# Reshaping an antibody against a HicB antitoxin

An aspartate sits among two methionines and a leucine on one helix of our target, a type II toxin-antitoxin system HicB family antitoxin from Negativicutes. The site also takes in strands and acidic loops.

Target sequence: MEKMAYPVIFEKENDGYFVTVPDLNINTQGENLPEAIMMARDLISLYILDNEEEGKKIALPNTVKFELSKGAILSYVDIDMASYRKKYGSKTVKKNCTIPAWLNNKAEELNINFSKTLQEALMKKIS

Starting antibody Fv: VH: EVQLQQSGAELVRPGALVKLSCKASGFTFTRYRMHWVKQRPEQGLELIGWIQARQDEKIYDPKFQDKASITADTSSNTAYLQLSSLTSEDTAVYYCARQNGYFKLYWGQGTTLTVSS VL: DIKMTQSPSSMSASLGESVTITCKASRDIYDYVSWYQQKPWKSPKTLIYYTDKLADGVPSRFSGSGSGQDYSLTISSLESDDTATYYCLQYLRVPPTFGSGTKLELK

The two are predicted to dock like this:
């Protein structure tokens, strides 16, 4: 399982929080601390997912020194990419493929679910 | 109360340069991304880009990269959109918008720009 | 860029009916969709974010749904005040992109 924790800086303001993730150079905000933490977790997870899909390298958590403004909160936010991908992994994609005509005709005669059969075969091969 | 007050309508000649403004009040200006959106007559919405002034972050849609310049003045809580080399294609209403969280946008009232030969 | 194909481009419906507006993304956008309402001569207003979350002050007769590439806005129990143009937006990738809009008119 891919689990990581990124240092996150939460800067409190009169009406909310400004949120930065130094290792990734990304930011968000929240109206209160619980929301800011949730926004940070989602932001990091999406950033990783999006960059993985483009084949880009993702900076690992490696910042150890922080310049914090007065009253800023430093906390580590945990990321579980296996769980995050599982949420989106139930989504399906279309694949175009070809099979021999005799096989297609027999499968249709038997009412075989092509998508389910393909998924089961792939799962067996990757196990 | 959250408010975005945009500058008044502009009538300009082709080839000119214009600078539109969006003054923010009722919230911490530097906490949010400020977007600019173009809407030509009887057409849809096009995002031009945004600025996050605290992080010195500016992002443009590539088709506006050579047309638009987005800036901000944090001392006056004002975002700016500068458009150069104006043509009739730039005739539109321009909106500023504040981005909350998951693209919950709070919109200004819009500024009408007319480019007339 | 991610293209958002919105349909229909216009529609008419009667008071009290339910209507559905759809957007199809050119790729999976992982529920990063928002919906906006623009009434005649007004600025746009956010209705829905993250596929199905209502923005503050939006009546519950507006609802969003979808996953993957296919997303919908449903307006139940139509009221005359719902005459507007509706836009979807994907915000997974820069640049965020709008659908072309759906003009809703009440009969």
């Amino acid at each position: 399982m891919e689990k990581m924790a990124y240092p996150v800086i939460f800067e409190k303001e009169n009406d909310g929080y400004f949120v930065t993730v130094p290792d990734l150079n990304i930011n968000t905000q929240g109206e209160n601390l619980p929301e800011a933490i949730m926004m940070a977790r989602d932001l990091i997870s999406l950033y990783i997912l999006d960059n993985e899909e483009e084949g880009k390298k993702i900076a690992l958590p490696n910042t150890v020194k922080f310049e914090l403004s007065k009253g800023a909160i430093l906390s580590y936010v945990d990321i579980d990419m296996a769980s995050y991908r599982k949420k989106y992994g139930s989504k399906t994609v279309k694949k175009n493929c070809t099979i021999p005509a005799w096989l297609n005709n027999k499968a249709e005669e038997l009412n075989i679910n092509f998508s389910k059969t393909l998924q089961e075969a792939l799962m067996k091969k990757i196990s | 109360e959250v408010q975005l007050q945009q500058s008044g309508a502009e009538l300009v000649r082709p080839g000119a340069l214009v600078k539109l403004s969006c003054k923010a009040s009722g919230f911490t200006f530097t906490r949010y991304r400020m977007h600019w959106v173009k809407q030509r007559p009887e057409q849809g919405l096009e995002l031009i880009g945004w600025i996050q002034a605290r992080q010195d972050e500016k992002i443009y849609d590539p088709k506006f990269q050579d047309k638009a310049s987005i800036t901000a003045d944090t001392s006056s809580n004002t975002a700016y959109l500068q458009l150069s080399s104006l043509t009739s294609e730039d005739t539109a209403v321009y909106y500023c918008a504040r981005q909350n969280g998951y693209f919950k946008l709070y919109w200004g009232q819009g500024t009408t720009l007319t480019v007339s030969s | 860029d991610i293209k958002m194909t919105q349909s229909p481009s216009s529609m008419s419906a009667s008071l009290g009916e339910s209507v559905t507006i759809t957007c199809k993304a050119s790729r999976d956008i992982y529920d990063y969709v928002s919906w906006y309402q623009q009434k005649p001569w007004k600025s746009p207003k956010t209705l829905i974010y993250y596929t199905d979350k209502l923005a503050d002050g939006v009546p519950s007769r507006f609802s969003g749904s979808g996953s993957g590439q296919d997303y919908s806005l449903t307006i139940s129990s139509l009221e005359s005040d719902d005459t507007a143009t509706y836009y979807c937006l994907q915000y997974l990738r820069v640049p965020p992109t709008f659908g072309s809009g759906t003009k809703l008119e009440l009969k």

All structures and binding outcomes here are computational estimates, and none has been measured. Antibody residues are labelled heavy or light, and all others belong to the target. Numbering is sequential along each chain. Each mutant is compared with the baseline, the best design so far.

## Heavy N100P, light R27S and light Y50D

Heavy N100 in CDR-H3 grazes Q29 and E31, light R27 in CDR-L1 forms a salt bridge with E53, and light Y50 in CDR-L2 hydrogen-bonds to K87. Predicted affinity falls. No reliable complex emerges, and no single replacement can be blamed.

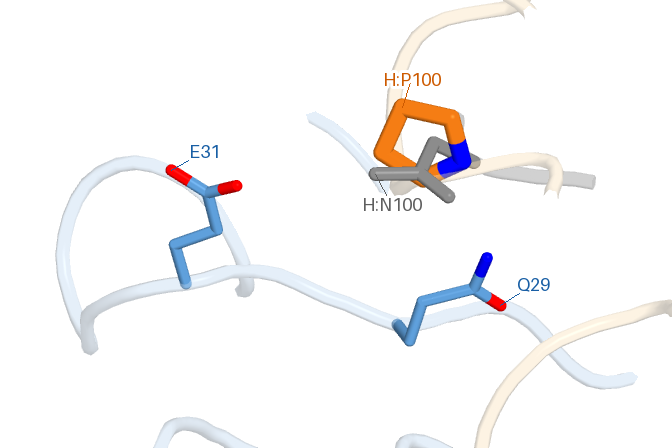
Heavy N100P beside Q29 and E31, with the old side chain gray, the new one orange and target residues blue. The close-ups each come from a single predicted structure, whose polar contacts are dashed; some don't hold up in repeat predictions, and the text doesn't count them.

## Light R27Y

Here only the arginine paired with E53 is replaced. The mutant ranks about level, and the baseline stays. Tyrosine hydrogen-bonds to E53, perhaps standing in for the salt bridge, while light-chain links to K87 and K91 disappear.

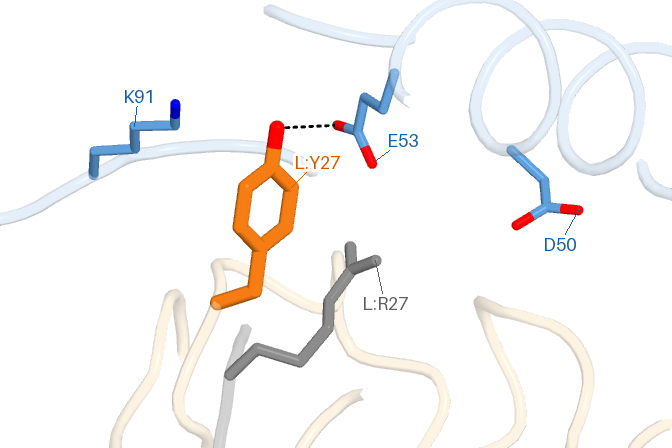
Light R27Y with D50, E53 and K91.

## Heavy R33W

Heavy R33 in CDR-H1 only brushes N27. Tryptophan is predicted to impair binding. Its rigid ring may fit poorly, but the modelled placement is too uncertain to tell.

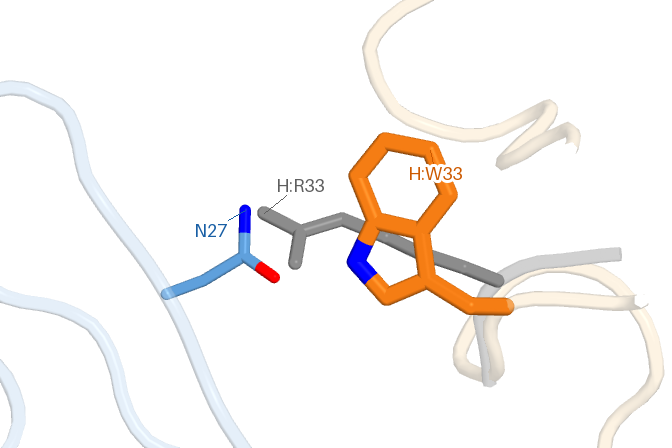
Heavy R33W with N27.

## Light Y30I

Light Y30 in CDR-L1 rests against L49, E53 and Y88, with a hydrogen bond to E53 and a backbone one to Y88. Predicted affinity rises, and this mutant becomes the baseline. Isoleucine lies against Y84 and Y88, suggesting that a compact hydrophobic group suits these rings. Elsewhere, heavy R33 gains a hydrogen bond to N27, and the light-chain links to K87 and K91 are lost.

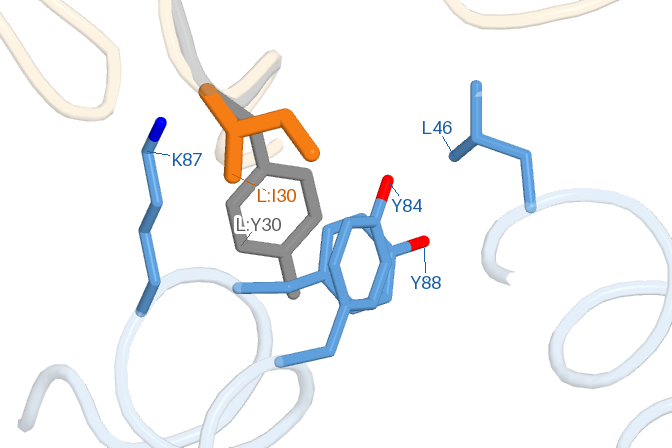
Light Y30I with L46, Y84, K87 and Y88, the old binder overlaid on the new pose.

## Heavy R33Y, light R27V and light D31E

Heavy R33 now bonds to N27 and light R27 pairs with E53, while light D31 has no stable partner. The mutant ranks far lower. Losing both arginines may hurt against this acidic target, though there is no trustworthy structure to check.

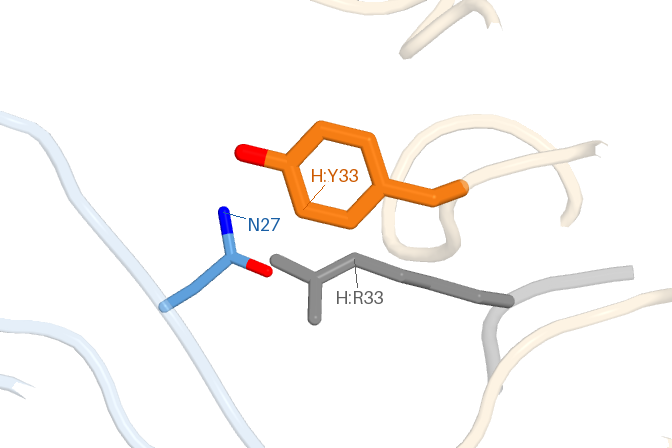
Heavy R33Y with N27.

## Light Y50W

Light Y50 makes marginal contact with D42 and K87. The replacement is computed to be unfavorable. Tryptophan leans on D42, while heavy R33 loses its bond to N27 and light I30 leaves Y84, so the larger ring may disturb the fit.

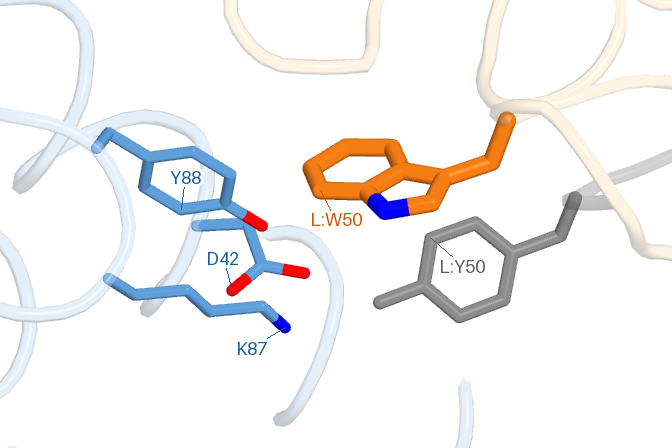
Light Y50W with D42, K87 and Y88.

## Heavy Q99R

Heavy Q99 in CDR-H3 just reaches Q29. Arginine underperforms in silico, with no dependable complex to explain why.

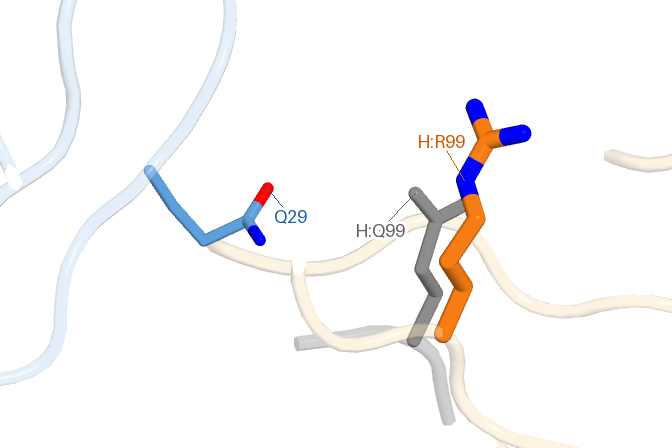
Heavy Q99R with Q29.

## Heavy F27R, heavy T30W and heavy G101L

The old contacts are all faint: heavy F27 with D15, heavy T30 with F18, and heavy G101 with Q29 and M39. Predicted affinity falls sharply. The antibody cannot be placed reliably, so crowding by the larger side chains is only a guess.

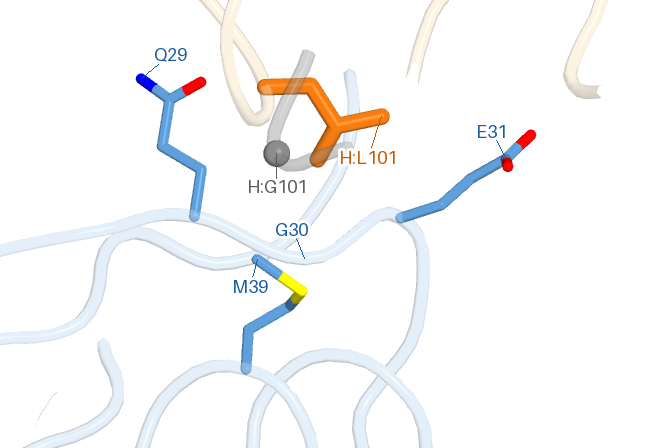
Heavy G101L with Q29, G30, E31 and M39.

## Heavy R54V, light I30V and light R93E

Heavy R54 in CDR-H2 forms salt bridges with E11 and E13 and touches F18. Light I30 contacts Y84 and Y88, and light R93 in CDR-L3 pairs with D50 and E53. The mutant ranks far higher, and all three replacements carry forward.

Heavy V54 skims F18 and N27, light V30 meets K87 and Y88, and light E93 has no lasting contact. The antibody shifts: heavy T28 hydrogen-bonds to E13, and heavy R31 trades D15 for a salt bridge with E11 and a backbone hydrogen bond to Q29. This new seating may outweigh the lost salt bridges, but no replacement can be credited alone.

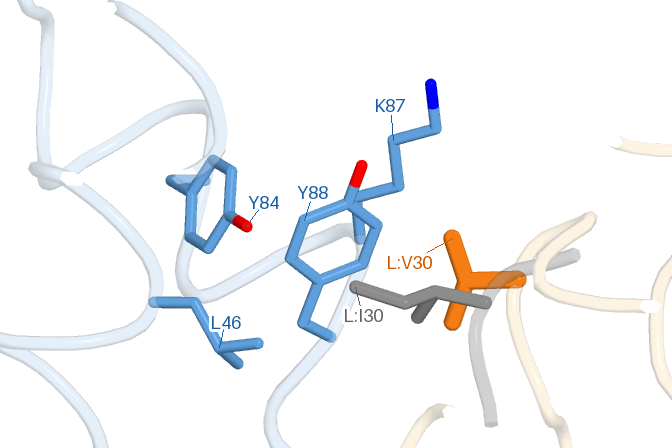
Light I30V with L46, Y84, K87 and Y88.

## Heavy G26R, light D28I and light Y32T

Heavy G26 grazes N14 and light D28 grazes S90, while light Y32 lies against L46 and hydrogen-bonds to Y84. The combination is predicted to impair binding. Heavy R26 gains a backbone hydrogen bond to N14, light I28 stays near S90, and light Y50 bonds to D42. Light T32 has no steady partner, making the missing ring a plausible cause.

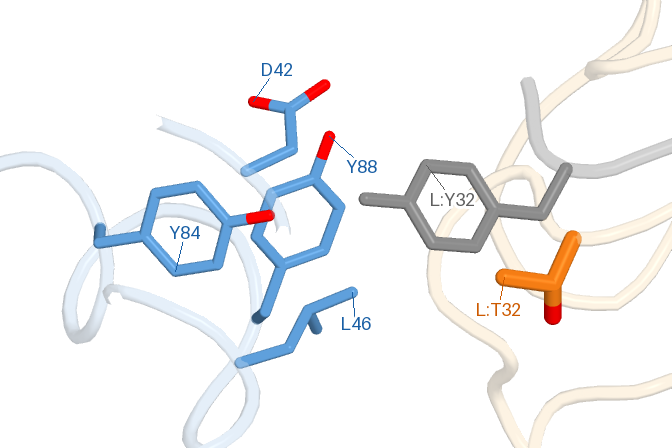
Light Y32T with D42, L46, Y84 and Y88.

## Heavy Q52S, heavy Y102F and light V30W

Heavy Q52 hydrogen-bonds to N27, heavy Y102 covers M38 and M39 and bonds to D42, and light V30 touches K87 and Y88. The mutant ranks lower.

Heavy S52 loses N27, and heavy F102 keeps only the methionines. Light W30 reaches L46, L49 and Y88, with a backbone bond to Y88. Heavy Q55 picks up N27, and light Y49 meets E35. Lost hydrogen bonds or added bulk could be responsible.

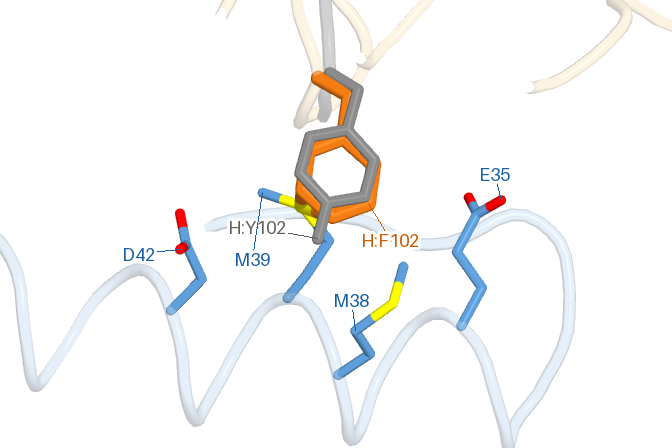
Heavy Y102F with E35, M38, M39 and D42.

## Light R27S, light Y50F and light E93A

Light R27 hydrogen-bonds to S90, light Y50 rests on M38, and light E93 is unengaged. Predicted affinity hardly moves, so the baseline stands. None of the new residues holds a contact, suggesting that these positions now contribute little.

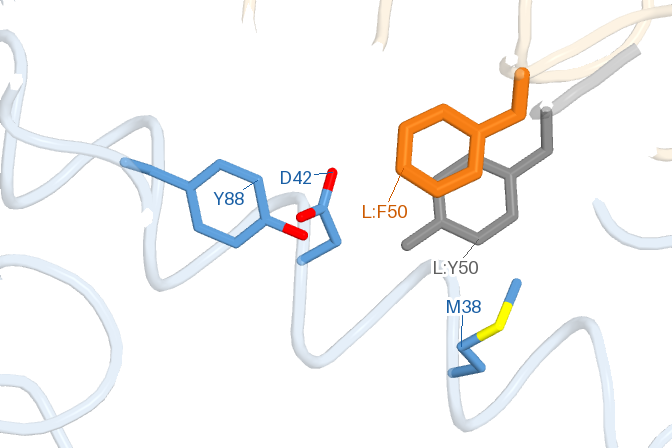
Light Y50F with M38, D42 and Y88.

## Heavy N100M

Heavy N100 sits at the fringe of Q29, G30 and E31. Methionine outperforms it in silico and joins the baseline. It settles against D15, Q29 and G30, probably because a longer, flexible side chain fills space that asparagine leaves open.

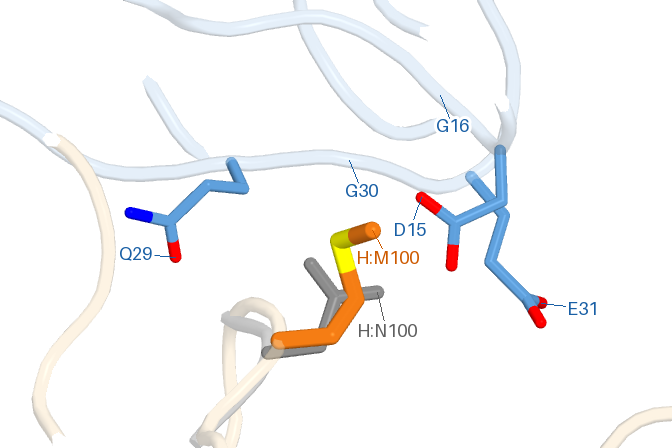
Heavy N100M with D15, G16, Q29, G30 and E31.

## Heavy Y102G

Heavy Y102 spans M38, M39 and D42, hydrogen-bonding to the aspartate. The replacement is computed to be roughly neutral and is not kept. Glycine merely brushes M39, but new contacts may compensate: heavy M100 and heavy Y106 engage E31, and light Y32 presses against D42.

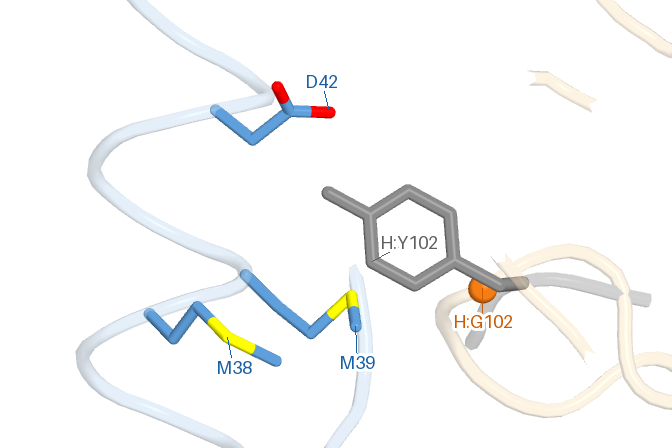
Heavy Y102G with M38, M39 and D42.

## Heavy G101A

Heavy G101 makes a backbone hydrogen bond to Q29. With one added methyl group, predicted affinity falls steeply. Alanine contacts E35 and M39 instead, and heavy Y102 also meets E35. Heavy R31 loses its own bond to Q29, and heavy M100 leaves D15 and G30. The loop probably needs glycine's small size or backbone freedom to lie against the strand.

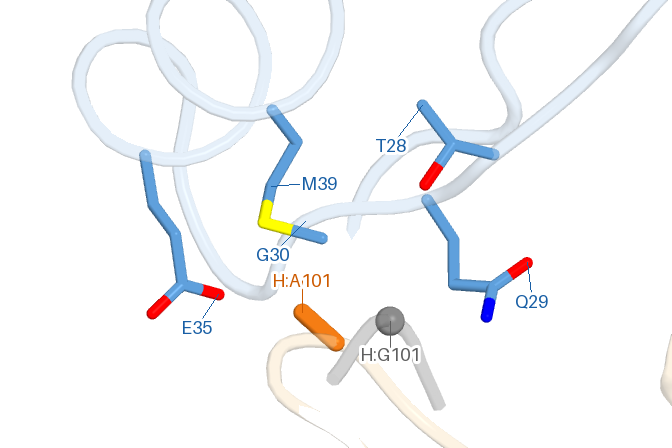
Heavy G101A with T28, Q29, G30, E35 and M39.

## Heavy G101P, light D31L and light Y49W

Heavy G101 bonds to Q29, light D31 skims Y88, and light Y49 in the framework hydrogen-bonds to E35. The mutant ranks far lower and yields no credible complex. Proline restricts the backbone and lacks an amide hydrogen, which fits a need for glycine, though the other replacements may contribute.

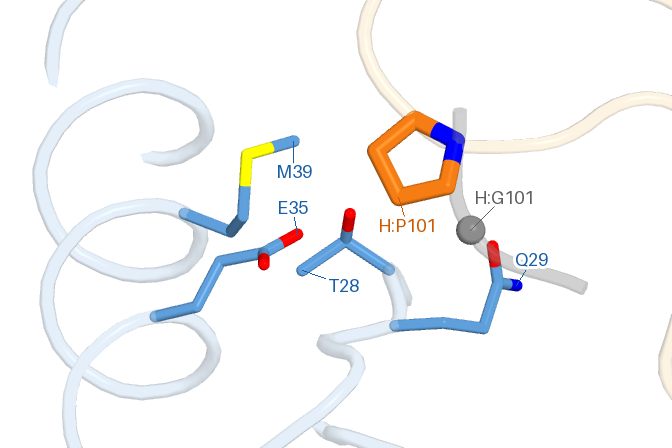
Heavy G101P with T28, Q29, E35 and M39.

## Light Y50R

Light Y50 now has only glancing contact with D42 and Y88. Predicted binding is essentially unchanged, and tyrosine stays. Arginine forms a salt bridge with D42, and heavy M100 adds contact with E31. The cost of stripping water from the charges may cancel the gain.

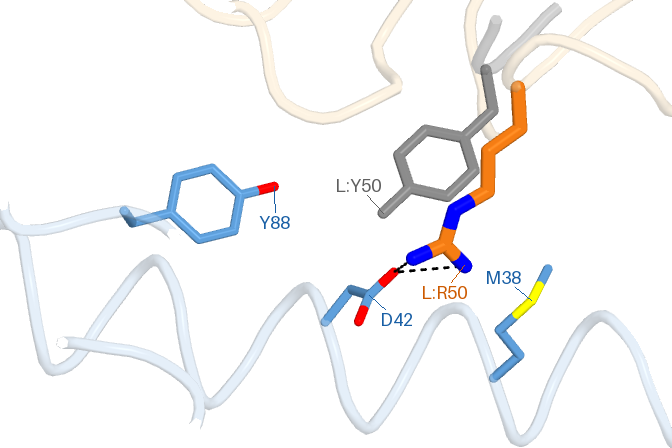
Light Y50R with M38, D42 and Y88.

## What this target wants from a binder

The best design carries heavy R54V, heavy N100M, light Y30V and light R93E. It ranks far above the start, with a confidently predicted interface.

Final sequence: VH: EVQLQQSGAELVRPGALVKLSCKASGFTFTRYRMHWVKQRPEQGLELIGWIQAVQDEKIYDPKFQDKASITADTSSNTAYLQLSSLTSEDTAVYYCARQMGYFKLYWGQGTTLTVSS VL: DIKMTQSPSSMSASLGESVTITCKASRDIVDYVSWYQQKPWKSPKTLIYYTDKLADGVPSRFSGSGSGQDYSLTISSLESDDTATYYCLQYLEVPPTFGSGTKLELK

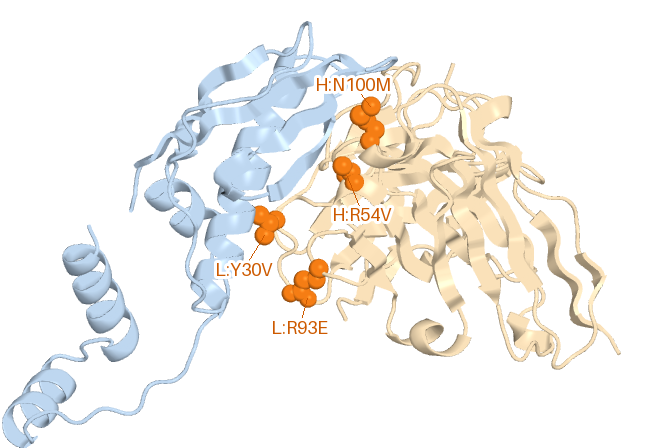
The final complex, with the target pale blue, the binder pale orange and side chains that differ from the start as orange spheres.

Around Q29, the predictions favor a close backbone approach, with glycine at heavy 101 and a flexible methionine at heavy 100. The surrounding acids meet positive partners: heavy R31 for E11 and E13, heavy R98 for D15, and heavy K104 for E31. These pairs appear in the model but are not tested by replacement.

On the helices, the predictions favor a small branched hydrophobic residue at light 30 against Y88, and probably tyrosine at light 32 to reach D42, L46 and Y84. Heavy Y102 covers the methionines, yet its ring can go at little predicted cost.

The predictions argue against a side chain at heavy 101, tryptophan at heavy 33 or light 50, and arginine at heavy 99. Even on this acidic surface, they favor close fit over simply adding positive charge.